The starting design is a 73-residue minibinder modelled against a bacterial biotin--[biotin carboxyl-carrier protein] ligase.

Target sequence: MDLVTDKIWQEMSDKGLLADHPVRYFAEIESTNSEALRLGREGAVAGTIVVADCQSKGRGRLGRFWVSPAGTGLYFSMIMRSALLPQYLSRITLAAGLAICQALEEVGVFSQIKWPNDLLLGGKKIGGILTETGEIRAETNTLVVLGIGLNVNTPSELFPVELRSKATSLRVHEAQNFTRGDLLAIIVSHLDKTMLSLEHGGFSEILASWRQRDAMVGKELSWLDPEGKVVTGIALGPDDDGFLHIRDRGGQVHQVLSGDINLAGSK

Starting binder sequence: MEIEKIRLDDSGLLVIRTDKGYEAYLAPSGNNLKVYVYKDGEIKAELRFELDQSKFANFEEILDAIVKKIEEN

Here is the predicted structure of the unmutated complex.
């Protein structure tokens, strides 16, 4: 790995960034989420950060890989131990999306969110959130691993050819480089605040702010439901419990459960 | 039947998998819990549970009620 990789760790340490968070840094690892899950099961405290310069098996939704090249992006996981009732754990992904958008706004980047977990800039994906859990038990806080991949300085040519029309980075879109260590610290600060609010009954306010950054509301989407049927309709945004609704051409409203969603006409 | 696994799906919904191949997706809706039950990629039931503290003392009781309702069909 080149000097950028070594410098991100050294700058964070030298600046005392994330001083109140245990940090586990890797030049290369298979997946920060996998390592964070392992550490969490072994008793690592909430707030522990696993960050890598490169992931060889980065995970995305629906069994997809998250492309994680060295020296360019920000790939990290934060350990949480959530007191949310299990049926409300879905709120963590939405809260994380808002926190990252607000963090990026501190550095002049105004991103949006494609429900439930995609971060967009100029209509192209700059990042994703993958929330995973340890064993869910009724009487204990849930081990949650909040995985985040963000295309910070990734040049266009490092994206697979098939993704170049759909993905971008902060560098490409803003025509400037960003300091990944500084950005990580800002993002973690916003995650801390937003998750504290979420754990203390703040979801309605979080959702209101999330809706201000909704990339899809009012646009036509197609959703592949769990039965393999395609539903096409106008995105209504998330309901008060955080779940996306679509109104089809017949006026019927569908609650989006699981599966893939895309802009109509997008491939 | 027994619950094998409880996880979040890719949309953040809580999903329960049973040893008989059922998957139940739990979607809160106000004071209710809507539960969509699938097996072999097909919807088998749409259940609704009122989240009243007098009915359910904890999440485990909610899980037991879901499993019982699936078994009744």
């Amino acid at each position: 790995m080149d000097l950028v990789t070594d410098k991100i760790w050294q700058e964070m340490s030298d600046k005392g960034l994330l001083a109140d968070h245990p940090v586990r840094y890797f030049a290369e690892i298979e997946s920060t989420n996998s390592e964070a899950l392992r550490l969490g099961r072994e008793g690592a405290v909430a707030g522990t950060i696993v960050v890598a310069d490169c992931q060889s098996k980065g995970r995305g939704r629906l069994g997809r890989f998250w492309v994680s090249p060295a020296g360019t992006g920000l790939y990290f996981s934060m350990i949480m131990r959530s007191a949310l009732l299990p049926q409300y754990l879905s709120r963590i992904t939405l809260a994380a999306g808002l926190a990252i958008c607000q963090a990026l706004e501190e550095v002049g980047v105004f991103s949006q969110i494609k429900w439930p977990n995609d971060l967009l800039l100029g209509g192209k994906k700059i990042g994703g959130i993958l929330t995973e859990t340890g064993e869910i038990r009724a009487e204990t806080n849930t081990l949650v691993v909040l995985g985040i991949g963000l295309n910070v300085n990734t040049p266009s040519e490092l994206f697979p050819v098939e993704l170049r029309s759909k993905a971008t980075s902060l560098r490409v879109h803003e025509a400037q480089n960003f300091t990944r260590g500084d950005l990580l610290a800002i993002i973690v600060s916003h995650l801390d605040k937003t998750m504290l609010s979420l754990e203390h009954g703040g979801f309605s306010e979080i959702l209101a702010s999330w809706r201000q950054r909704d990339a899809m509301v009012g646009k036509e989407l197609s959703w592949l439901d769990p039965e393999g049927k395609v539903v096409t309709g106008i995105a209504l945004g998330p309901d008060d419990d955080g779940f996306l609704h679509i109104r089809d051409r017949g006026g019927q409203v569908h609650q989006v459960l699981s599966g893939d969603i895309n802009l109509a006409g997008s491939k | 039947m027994e619950i094998e696994k409880i996880r979040l799906d890719d949309s953040g919904l809580l999903v329960i998998r049973t040893d008989k191949g059922y998957e139940a997706y739990l979607a809160p809706s106000g004071n209710n819990l809507k539960v969509y039950v699938y097996k072999d990629g097909e919807i088998k039931a749409e259940l609704r549970f009122e989240l009243d503290q007098s009915k359910f003392a904890n999440f485990e009781e909610i899980l037991d009620a879901i499993v019982k309702k699936i078994e009744e069909n």

The binder meets the target mainly through its strands and their connecting loops. Its first strand lays Leu8 against target Leu89, Thr131 and Thr133, and the following turn reaches target Arg61 and Leu62. Binder Pro28 rests on a largely aromatic patch, while the helix brings Phe59 to target Pro86.

All structures here are computed, as is every verdict on whether a change strengthens, weakens or maintains binding; nothing is measured. Each design is compared with the baseline, the best design so far, and its changes are kept only if it does better.

The first design combines D9K and G12A, and predicted binding is much weaker. In the baseline, binder Asp9 hydrogen-bonds to target Ser258, and binder Gly12 grazes target Ser90 at the start of the second strand. The variant cannot be placed reliably, so contacts cannot say whether the charge reversal or the added methyl group is responsible.

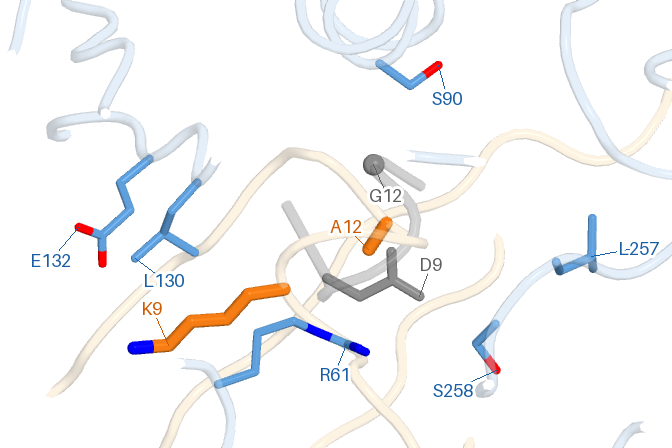
D9K and G12A, with old side chains in gray, new ones in orange, and target residues including Arg61, Ser90 and Ser258 in blue. These views use one predicted model apiece and draw its polar contacts as dashes; a bond that most other predictions lack is treated as absent in the text.

Making I3V, S11G and N58K together also weakens predicted binding greatly. Of these binder loop residues, only Ser11 is well engaged, hydrogen-bonding to target Arg61 and lying against target Trp115. Glycine removes its hydroxyl and may loosen the turn, but without a dependable model of the complex the cause remains open.

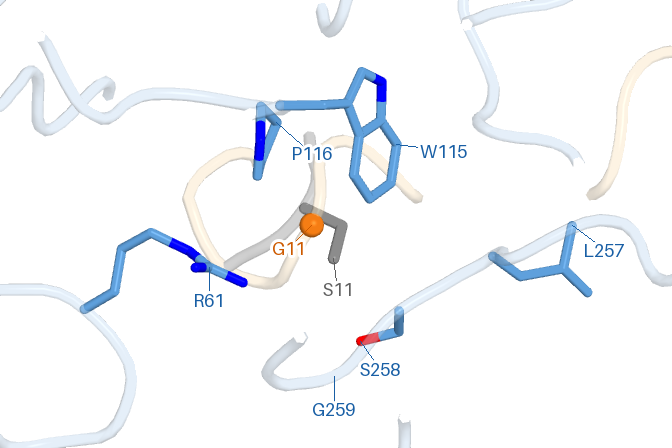
S11G beside target Arg61, Trp115 and Pro116.

The combination of L13A, L14V and E23K is predicted to be neutral. On the binder's second strand, Leu13 contacts target Phe243 and Leu257, and Leu14 contacts target Pro86. The smaller replacements only brush these residues, while binder Ser11 gains contact with target Ser258 and position 23 stays off the interface. The full bulk of the two leucines appears dispensable.

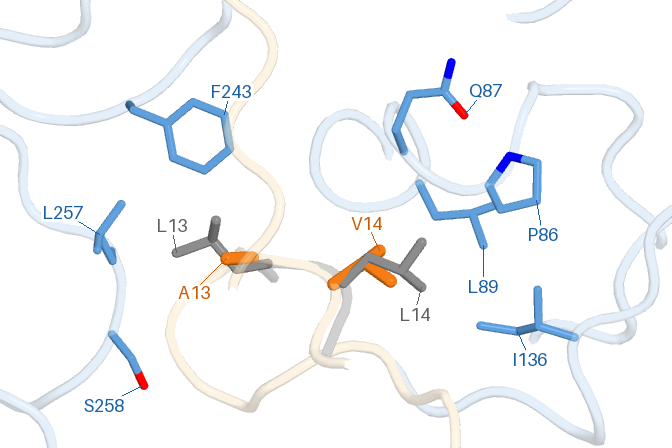
L13A and L14V with target Pro86, Phe243 and Leu257.

With L8H, P28M and I43Y, predicted binding is far weaker. Binder Leu8 gives up a nonpolar side chain beside target Leu89, binder Pro28 loses the ring that fits against target Gln87, Tyr88 and Phe243, and binder position 43 grows beside target Glu227. Any of these could disturb the fit, and no trustworthy arrangement emerges to distinguish them.

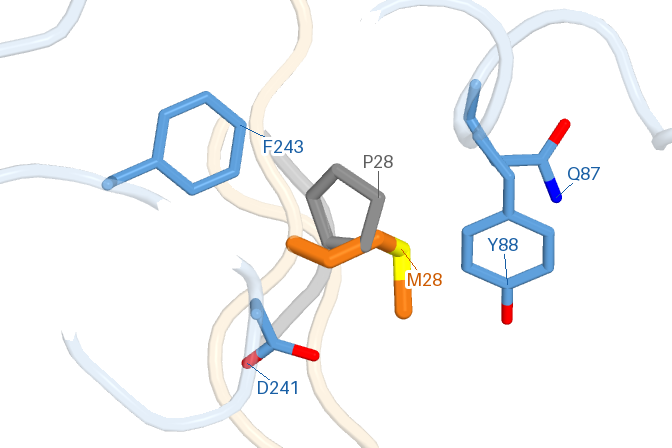
P28M among target Gln87, Tyr88, Asp241 and Phe243.

Next, S11G, L13S and A45L leave predicted binding about the same. Binder Gly11 loses serine's hydrogen bond to target Arg61, but binder Ser13 hydrogen-bonds to the backbone of target Leu257 through both its backbone and its side chain. These bonds may offset the lost interactions. Binder position 45 makes no lasting contact in either form.

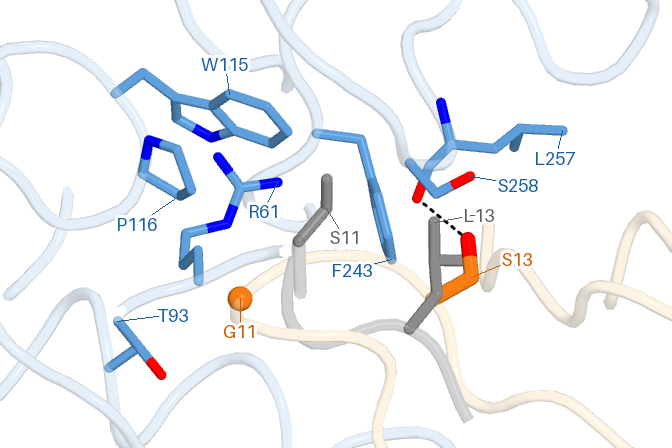
S11G and L13S near target Arg61, Trp115, Phe243 and Leu257.

A design carrying D10S, G12L and E50K has weaker predicted binding. Binder Asp10 hydrogen-bonds to target Arg61 and Leu62, whereas serine merely leans on the arginine. Binder Leu12 gains a backbone hydrogen bond to target Ser90 and reaches target Trp115 and Phe243, yet binder Asp9, Ser11 and Tyr36 lose their original hydrogen bonds. With binder position 50 off the interface, a disturbed polar network around the turn is the likely cost.

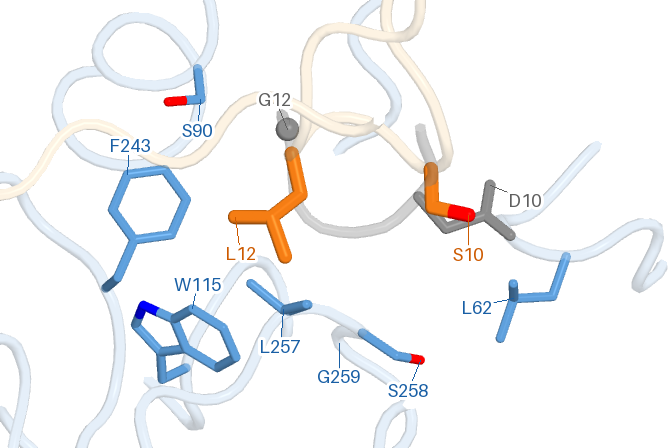
D10S and G12L with target Leu62, Ser90, Trp115 and Phe243.

In the helix, the pair F59L and E60L is predicted to be deleterious. Binder Phe59 spans target Pro86 and Ala138, but leucine reaches only the proline, and binder position 60 loses its light touch on the alanine. Binder Phe56 now contacts both target residues, apparently without making up the difference.

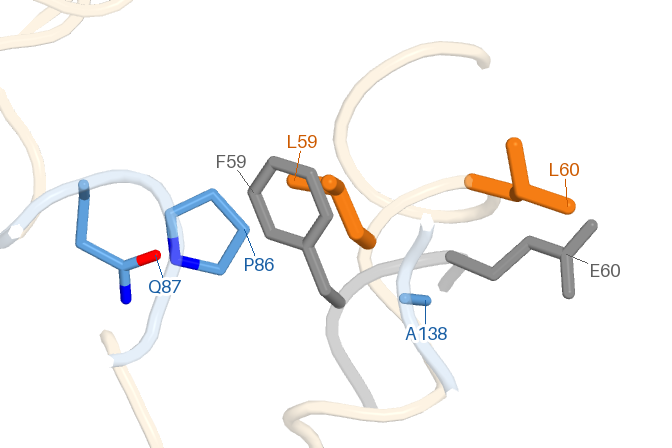
F59L and E60L opposite target Pro86, Gln87 and Ala138.

Predicted binding is much weaker after L14I and F59H. Binder Leu14 and Phe59 both rest on target Pro86, so a differently branched side chain and a more polar ring alter the same nonpolar contact from two sides. This is a plausible cause, though the variant's placement is too uncertain to confirm it.

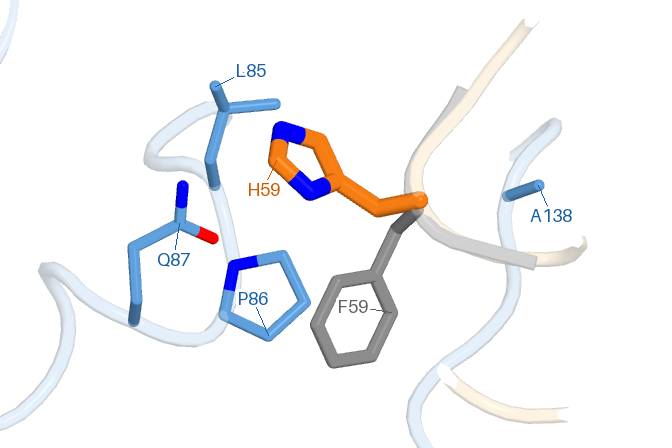
F59H near target Leu85, Pro86, Gln87 and Ala138.

Introducing D9K, E42K and N58K makes predicted binding stronger. Binder Lys9 gives up the hydrogen bond to target Ser258, which binder Asp10 takes over. Binder Ser11 trades its bond to target Arg61 for bonds to target Thr93 and Thr131. The added positive charge may also suit target Glu227 and Glu139, near binder positions 42 and 58, although no salt bridge appears. No single change can be credited, and all three enter the new baseline.

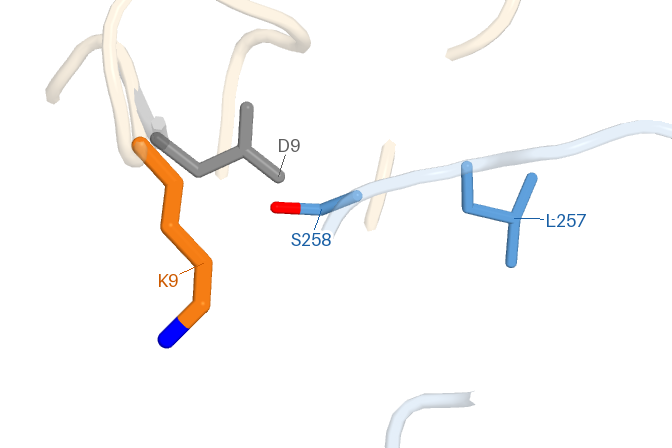
D9K beside target Leu257 and Ser258.

On this baseline, L26Y with P28A is predicted to be strongly deleterious. Both lie on the binder's third strand, where Leu26 has no steady contact with the target. Alanine would cover less of target Tyr88 and Phe243 than proline does, and tyrosine might disturb the binder's own packing, but there is no reliable complex in which to check either idea.

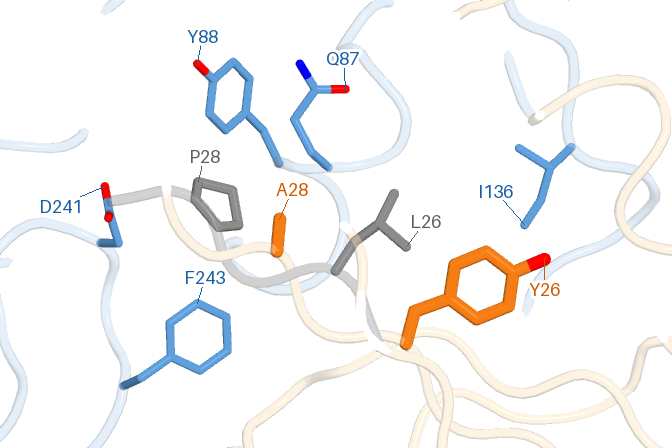
L26Y and P28A with target Gln87, Tyr88, Ile136 and Phe243.

Pairing L13A with I43K is predicted to be beneficial. Binder Ala13 still nestles against target Phe243 and Leu257 and adds a backbone-to-backbone hydrogen bond with the latter. Serine made this bond too, suggesting that a small residue can let the chains approach, although the earlier alanine design lacked it. Binder Lys43 loses isoleucine's packing against target Glu227 but keeps the backbone hydrogen bond and offers a complementary charge. Both changes join the baseline.

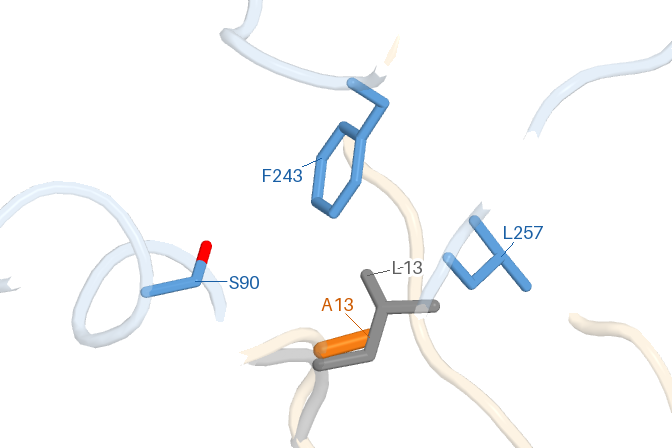
L13A with target Ser90, Phe243 and Leu257.

The changes R7K, F59A and E60M give far weaker predicted binding. Binder position 7 is marginal to the interface before and after. In the baseline helix, however, Phe59 contacts target Pro86 and Ala138, and Glu60 also meets that alanine; neither replacement holds any contact. Losing this helix anchor probably outweighs relieving the like-charge pairing of binder Glu60 with target Glu139.

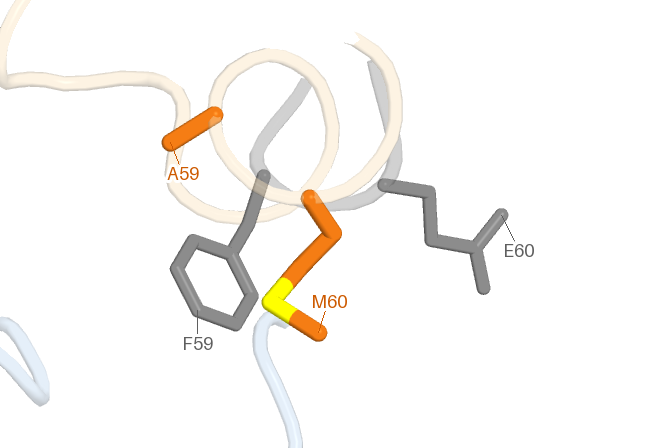
F59A and E60M, with the old binder laid onto the new pose and no target residue close enough to draw.

When S11G accompanies G12A, predicted binding is much weaker and the binder finds no convincing position. In the baseline, binder Ser11 hydrogen-bonds to target Thr93 and Thr131, and glycine cannot supply the side-chain bond to the latter. Since S11G was tolerated in an earlier combination, alanine at position 12 is also a suspect.

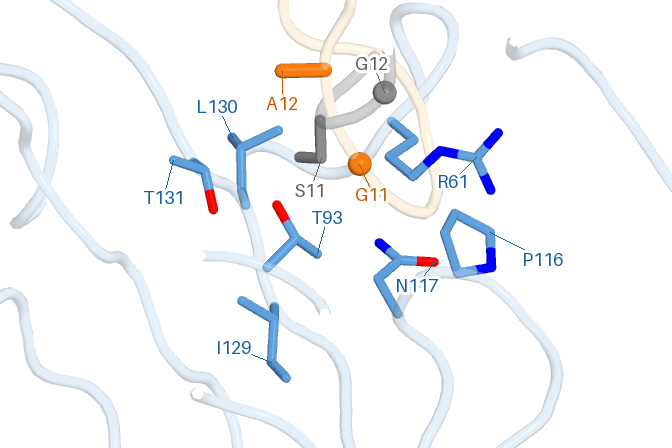
S11G and G12A laid onto the earlier design's pose, near target Arg61, Thr93 and Thr131.

G12A with Y38F is likewise predicted to be strongly deleterious, again without a dependable complex. Binder Tyr38, which lies against target Pro226 and Glu227, loses only its hydroxyl. Binder Gly12 has little contact with the target, so its value may lie in a backbone shape that glycine adopts readily beside a turn. Every replacement there accompanies a loss, though none is tested alone.

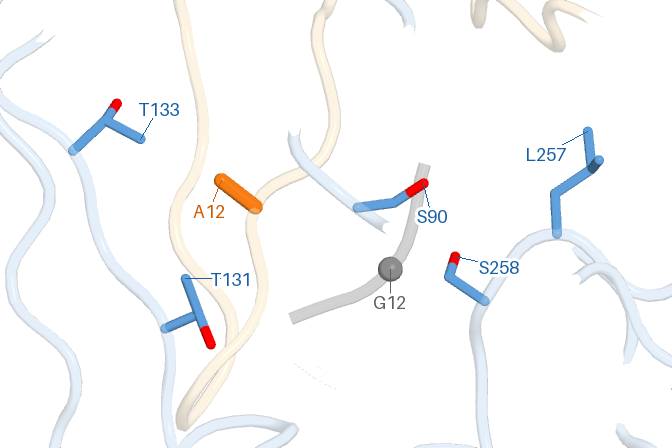
G12A laid onto the earlier design's pose, near target Ser90, Thr131 and Leu257.

Together, S29K and E60D leave predicted binding essentially unchanged. Binder Lys29 only skims target Asp239, Asp241 and His245, adding little to serine's light contact. Binder Asp60, like glutamate, meets target Ala138 and stays near the negative charge of target Glu139. Binder Phe59 loses its contact with that alanine at no evident net cost, and the baseline stands.

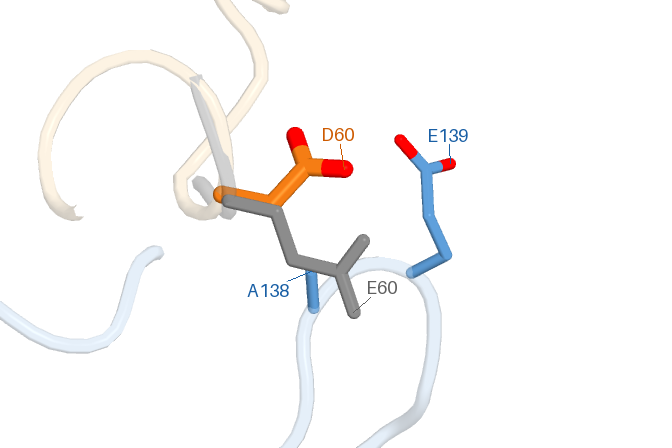
E60D beside target Ala138 and Glu139.

The best design overall carries D9K, L13A, E42K, I43K and N58K. Its predicted binding is stronger than that of the starting design, and its interface is modelled with confidence.

Final binder sequence: MEIEKIRLKDSGALVIRTDKGYEAYLAPSGNNLKVYVYKDGKKKAELRFELDQSKFAKFEEILDAIVKKIEEN

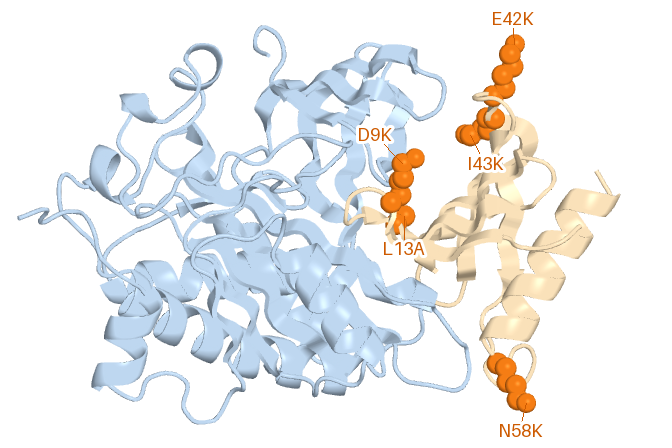
The whole final complex, with the target in pale blue, the binder in pale orange and side chains that differ from the start as orange spheres.

For this target, the predictions favor a hydrogen-bonded turn supported by nonpolar anchors, though each position's role is inferred from combined changes. In the binder's turn, Asp10 engages target Arg61 and Leu62, Ser11 engages target Thr93 and Thr131, and glycine is preferred at position 12. The binder's anchors are aliphatic Leu8 against target Leu89, compact Pro28 against target Tyr88 and Phe243, and aromatic Phe59 against target Pro86. Binder Tyr36 and Tyr38 extend the interface to target Gln255 and Pro226, respectively.

The predictions also favor a small residue at binder position 13, able to pair with the backbone of target Leu257, together with lysines at binder positions 9, 42, 43 and 58. They argue against replacing the binder's Gly12, giving up the hydrogen bonds of its Asp10, altering its Leu8 or Pro28, or making its Phe59 smaller or more polar.